User: The target is a metallopeptidase family protein from Jiangella.

Target sequence: MDADSVDLDRFEDMVMQALEELPDWIQEAVAGIAIMVDDEPPPDWHGRGLLLGQFHGVARTRIGSRVPGSLPDRIELYRIPILKVSRTTDDVAARVRKVLGHEIGHAFGLGEDRLRELGWY

Starting nanobody, numbered sequentially: QVQLQESGGGLVQAGGSLRLSCTTSGFVSGIDSVSWFRQAPGEEREFVGRIHREFGILRYADSVKGRFTISRDNAKNTFYLQMNSLKTEDTAVYYCAAKLYGRREYYWGQGTQVTVSS

All structures are computed rather than measured, as is each verdict on whether a mutation strengthens, weakens or maintains binding. What does R104T do in the binder's CDR3?

Model: R104T is predicted to be neutral. Neither arginine nor threonine makes a lasting contact with the target here, so the starting design remains the template, the best design so far on which each trial builds.

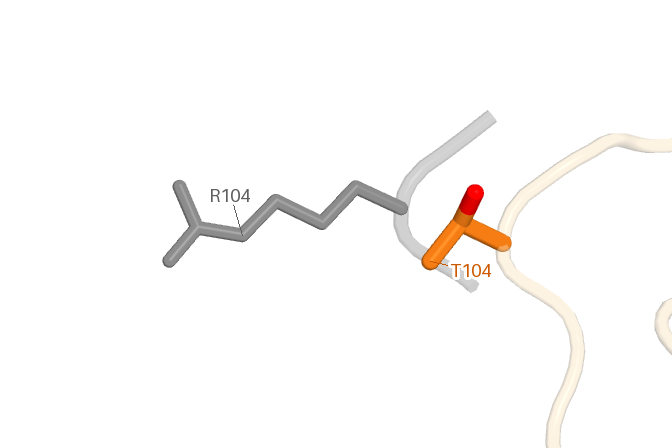
Close-up of R104T, with the old side chain gray and the new one orange; target residues, otherwise blue, are too distant to be drawn. Only one of the repeated predictions is pictured each time, with dashes for its possible hydrogen bonds; the text follows the consensus of the predictions, so the two can differ.

User: What about H52Y in CDR2?

Model: This mutation is predicted to be beneficial, and it enters the template. His52 hydrogen-bonds to target Glu12 and rests against Met16. Tyr52 does both and also packs against Glu12, so the larger ring probably covers this helix better. Binder Gly56 gains a backbone hydrogen bond to target Ile35, while binder Phe55 loses contact with target Glu20.

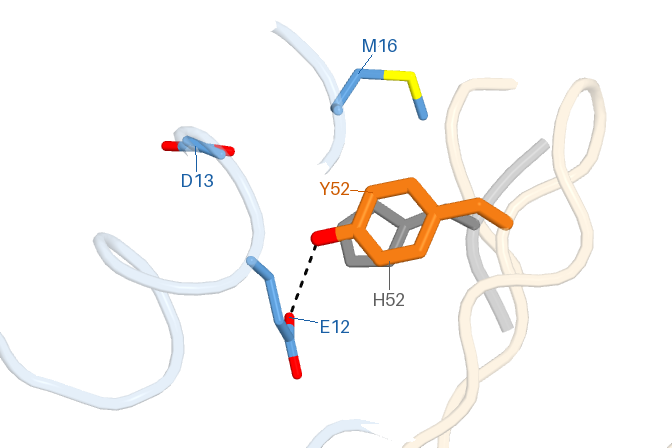
H52Y beside target Glu12, Asp13 and Met16.

User: How does F55Y fare in the same loop?

Model: It is predicted to be strongly deleterious. Phe55 lies against target Met16, Leu19 and Gln27, and with tyrosine the binder can no longer be placed reliably. A hydroxyl may be unwelcome on this largely nonpolar patch. The template keeps Phe55.

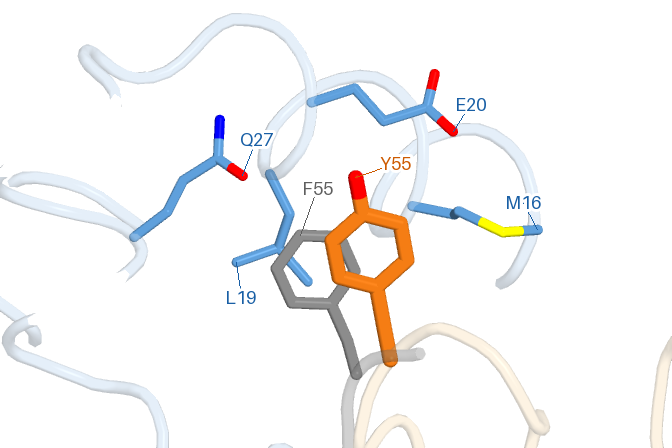
F55Y with target Met16, Leu19, Glu20 and Gln27.

User: And F55I?

Model: F55I is also predicted to be strongly deleterious and is dropped. No dependable complex emerges, so there are no new contacts to inspect. Since isoleucine is nonpolar too, the target's Met16 and Leu19 patch may need the reach and flat face of a phenyl ring.

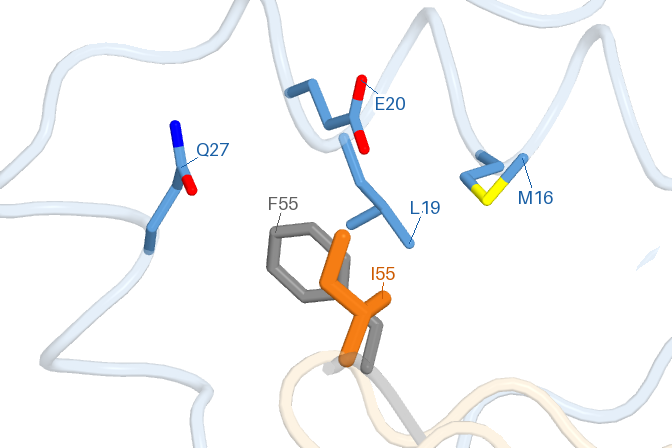
F55I with target Met16, Leu19, Glu20 and Gln27.

User: What happens with R50Y, at the start of CDR2?

Model: The predicted effect is strongly deleterious. Arg50 forms salt bridges with target Asp9 and Glu12, about one helical turn apart. Uncharged tyrosine cannot replace them, which may be why the modelled binding arrangement becomes uncertain. Arg50 stays.

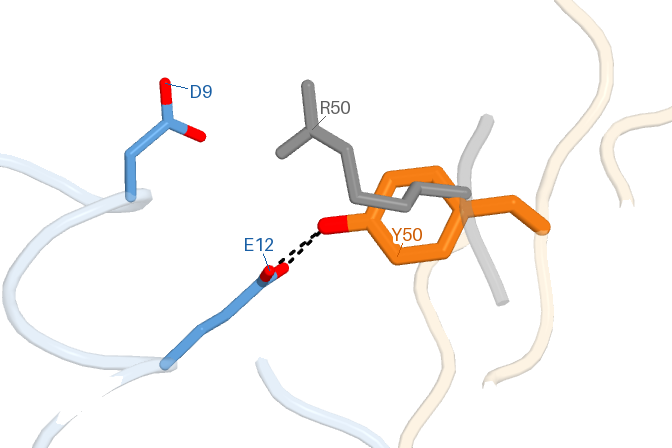
R50Y near target Asp9 and Glu12.

User: What does D32K do in CDR1?

Model: D32K is predicted to be beneficial. Asp32 only grazes target Met16, whereas Lys32 packs against it and forms a salt bridge with target Asp13. Binder Tyr52 also gains a hydrogen bond to that aspartate, and binder Tyr101 meets the methionine. Reversing the charge plausibly turns repulsion from the acidic helix into attraction. Lys32 joins Tyr52 in the template.

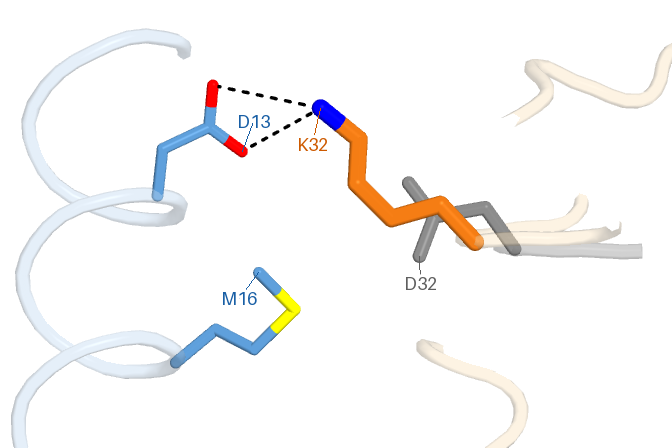
D32K beside target Asp13 and Met16.

User: How about Y52R?

Model: That is predicted to be deleterious, so Tyr52 is retained. Arg52 makes salt bridges with target Glu12 and Asp13 but gives up the tyrosine's packing against Met16. Binder Tyr101 also leaves that methionine, and binder Gly56 loses its backbone bond to target Ile35. The extra charge pairs apparently do not make up for the fit of the ring.

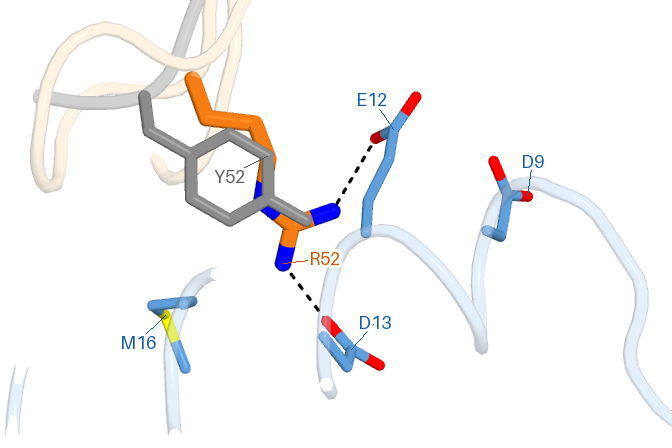
Y52R among target Asp9, Glu12, Asp13 and Met16.

User: What comes of R59G in CDR2?

Model: R59G is predicted to be strongly deleterious. In the template, Arg59 lies against target Leu8 and Glu12 and forms salt bridges with Asp9 and Glu12. Glycine merely brushes target Glu12 and Val37, and binder Gly56 loses its backbone bond. New contacts elsewhere, including binder Phe47 against target Leu8, seem to be poor compensation. Arg59 is kept.

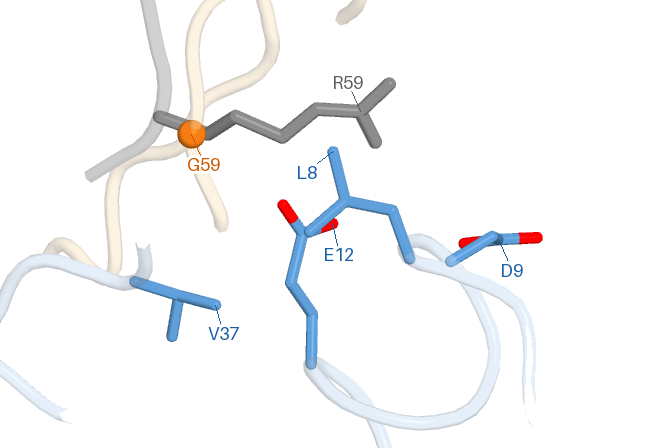
R59G with target Leu8, Asp9, Glu12 and Val37.

User: What does R50Y do now that the template has Lys32?

Model: Again it is predicted to be strongly deleterious, and it is set aside. Without the Arg50 bridges to target Asp9 and Glu12, there is no trustworthy placement of the binder. The positive charge added in CDR1 does not appear to substitute for them.

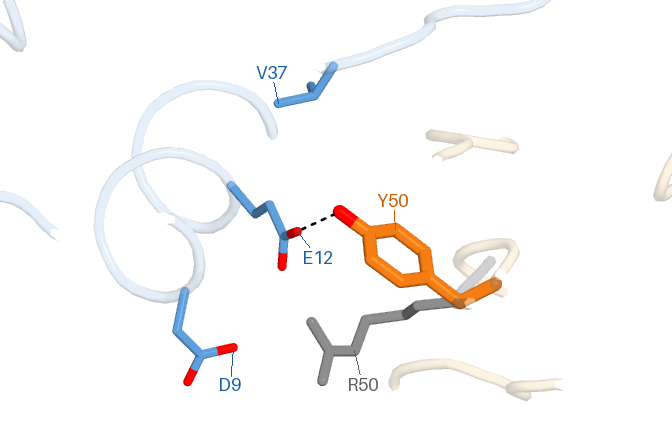
R50Y with target Asp9, Glu12 and Val37.

User: And E54K in CDR2?

Model: This trial is predicted to be beneficial, and Lys54 is carried forward. Glu54 has no stable target contact in the template, while lysine leans on target Met16. Binder Phe55 now reaches target Val30, binder Leu58 meets target Ala34, and framework Arg72 hydrogen-bonds to the backbone of target Ala31. No new salt bridge appears, so the gain may reflect closer packing and less repulsion from target Glu20, which lies near Glu54 in the starting model.

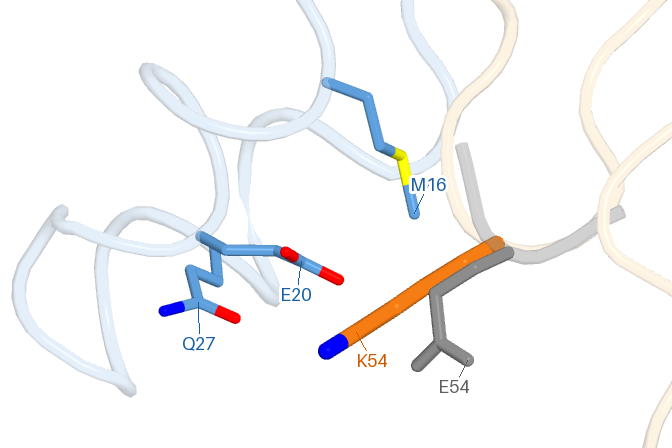
E54K near target Met16, Glu20 and Gln27.

User: How does F55Y behave on this template?

Model: It is predicted to be deleterious. Tyr55 still touches target Met16 and Leu19 but trades Gln27 and Val30 for Glu20. The contacts just gained by binder Lys54, Leu58 and Arg72 disappear, although binder Lys32 picks up packing against target Met16. The hydroxyl seems to shift the ring out of its preferred seat, and Phe55 stays.

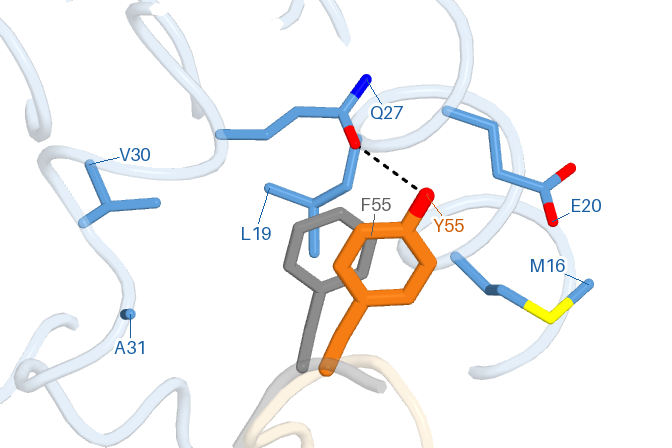
F55Y with target Met16, Leu19, Glu20, Gln27, Val30 and Ala31.

User: And R50Y with Lys54 present?

Model: The prediction is still strongly deleterious, leaving the template unchanged. This time there is an interpretable complex: Tyr50 touches and hydrogen-bonds to target Glu12, but both arginine salt bridges are gone. Binder Arg59 also loses its bridge to target Asp9. A new one between binder Lys54 and target Glu20 apparently cannot offset these losses.

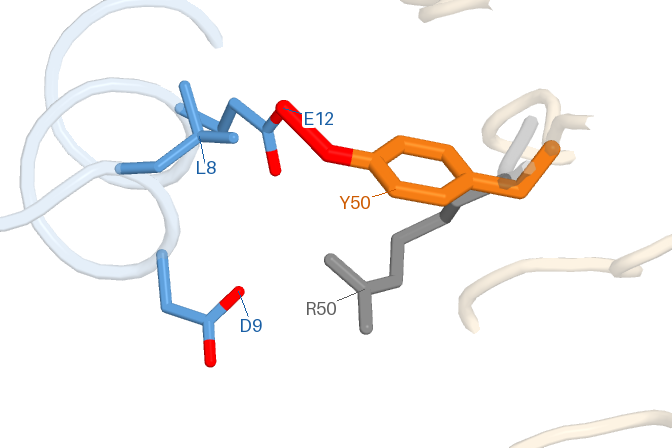
R50Y beside target Leu8, Asp9 and Glu12.

User: What is the effect of R59L?

Model: R59L is predicted to be strongly deleterious and is not adopted. Leucine preserves the packing against target Leu8 and Glu12 but loses the salt bridges to Asp9 and Glu12. With no other contact changing, this points to the arginine's charge more clearly than the glycine trial does.

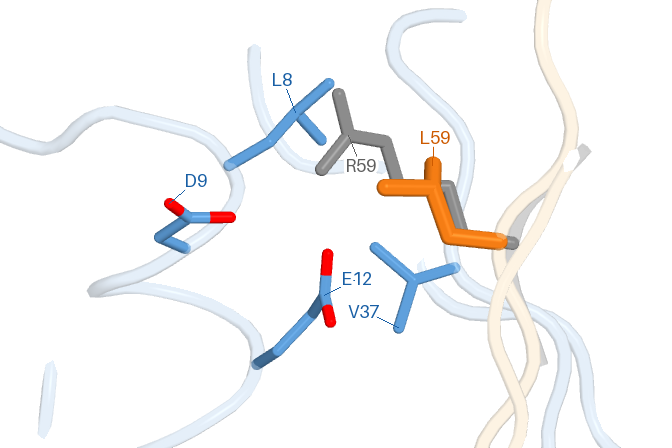
R59L with target Leu8, Asp9, Glu12 and Val37.

User: What about R103S in CDR3?

Model: A neutral effect is predicted. Neither side chain engages the target consistently, and the loss of contact between binder Leu58 and target Ala34 carries no evident cost. The template keeps Arg103.

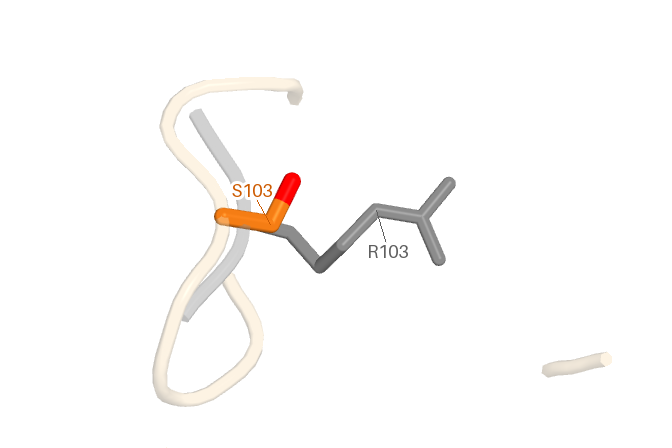
R103S, with no target residue near enough to be drawn.

User: How does F55N turn out?

Model: It is predicted to be strongly deleterious, so Phe55 remains. Asn55 touches target Leu19 but no longer Met16, Gln27 or Val30. Binder Lys54 and Leu58 lose packing and Gly56 its backbone bond, though binder Tyr52 and Ile57 gain contacts. A small polar amide probably covers this patch too poorly.

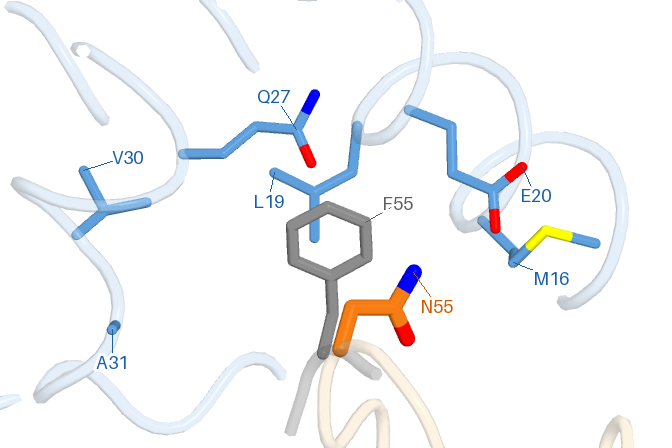
F55N with target Met16, Leu19, Glu20, Gln27, Val30 and Ala31.

User: What does Y101P do in CDR3?

Model: Y101P is predicted to be neutral. In this template Tyr101 only skims target Met16 and Glu20, and proline makes no persistent contact, so there seems little to lose. The mutation is not carried forward.

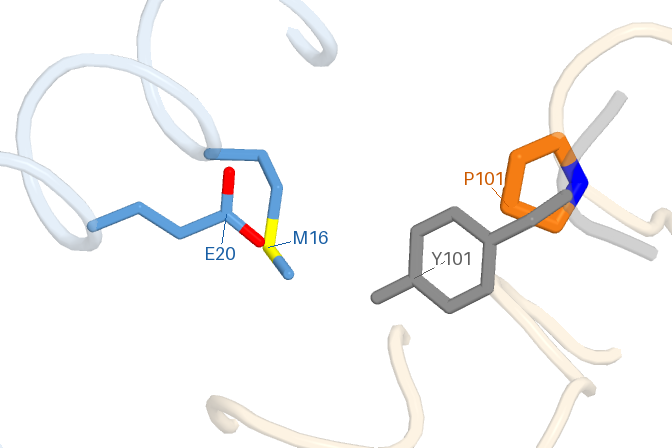
Y101P with target Met16 and Glu20.

User: And K32R in CDR1?

Model: The exchange is predicted to be neutral, and Lys32 stays. Both residues form a salt bridge with target Asp13, suggesting that either positive side chain serves. Binder Tyr52 switches its hydrogen bond from target Asp13 to Glu12.

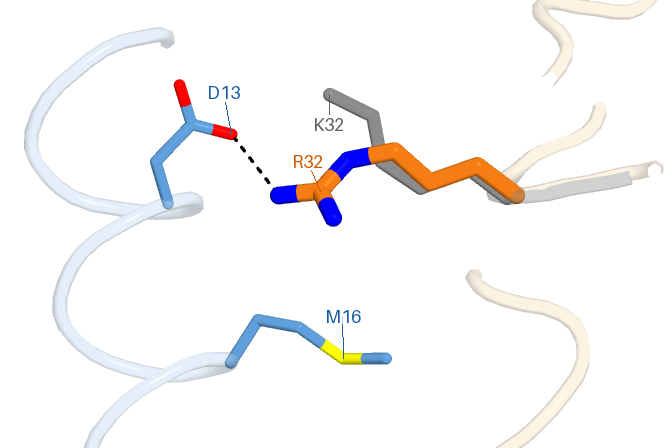
K32R beside target Asp13 and Met16.

User: What happens with Y52H, which restores the starting residue?

Model: The reversion is predicted to be strongly deleterious. His52 still touches target Met16, but it hydrogen-bonds to Glu12 instead of Asp13 and no longer packs against Glu12. Binder Lys54 leaves target Met16, binder Phe55 moves from target Val30 to Glu20, and binder Gly56 loses its backbone bond. Tyr52 thus appears to help position the whole loop, and it is retained.

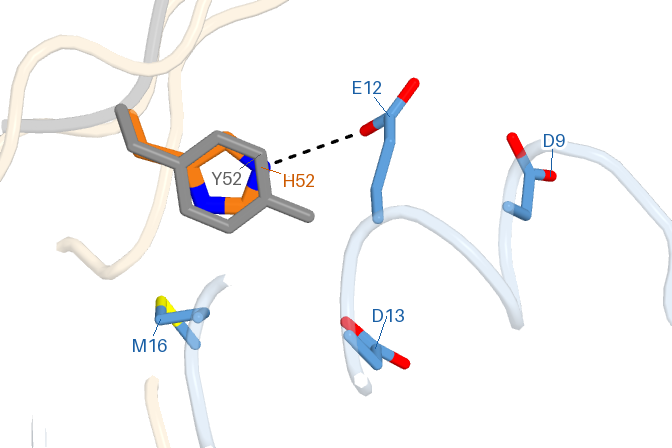
Y52H among target Asp9, Glu12, Asp13 and Met16.

User: How about G56P in CDR2?

Model: G56P is predicted to be neutral. Proline preserves the backbone hydrogen bond to target Ile35 and adds packing against Ala34. Binder Phe55, Leu58 and Arg72 lose their respective contacts with target Val30, Ala34 and Ala31, so gains and losses may cancel. Gly56 stays.

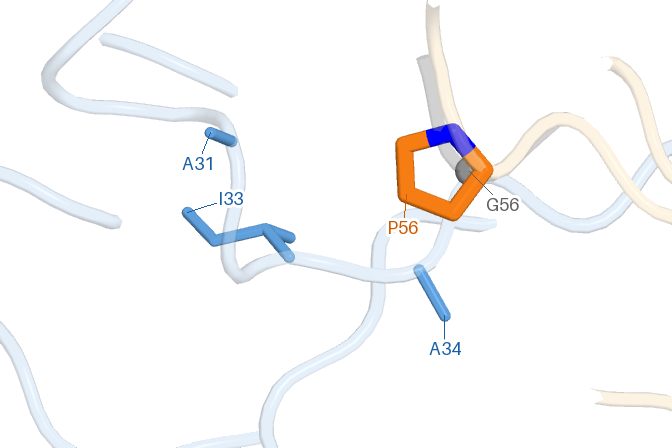
G56P near target Ala31, Ile33 and Ala34.

User: Which design is best overall?

Model: The template with D32K+Y52 and E54K, that is, D32K+H52Y+E54K relative to the start. Together these mutations are predicted to be strongly beneficial, and the interface is modelled with confidence.

Final sequence: QVQLQESGGGLVQAGGSLRLSCTTSGFVSGIKSVSWFRQAPGEEREFVGRIYRKFGILRYADSVKGRFTISRDNAKNTFYLQMNSLKTEDTAVYYCAAKLYGRREYYWGQGTQVTVSS

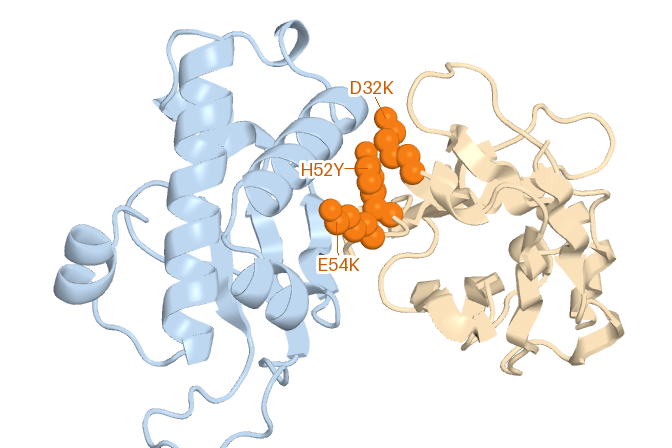
The whole final complex, with the target pale blue, the binder pale orange and the side chains that differ from the start as orange spheres.

User: What does this target want from a binder?

Model: The predictions favor an interface carried mainly by CDR2, with positive charge facing the target's acidic helix. That means arginines at binder positions 50 and 59 for target Asp9 and Glu12, lysine or arginine at 32 for target Asp13, and lysine over glutamate at 54. They also favor two particular rings: tyrosine at 52 against target Glu12 and Met16, and phenylalanine at 55 over target Met16, Leu19, Gln27 and Val30.

In the final model, binder Ile57 adds nonpolar packing on the helix, while the backbones of binder Gly56 and Leu58 pair with the target strand at Ile35 and Val37. No trial varies positions 57 or 58, so their preferences are untested.

The predictions argue against acidic residues at 32 and 54, uncharged replacements at 50 or 59, histidine or arginine at 52, and tyrosine, isoleucine or asparagine at 55. The CDR3 mutations at 101, 103 and 104 make little difference to predicted binding.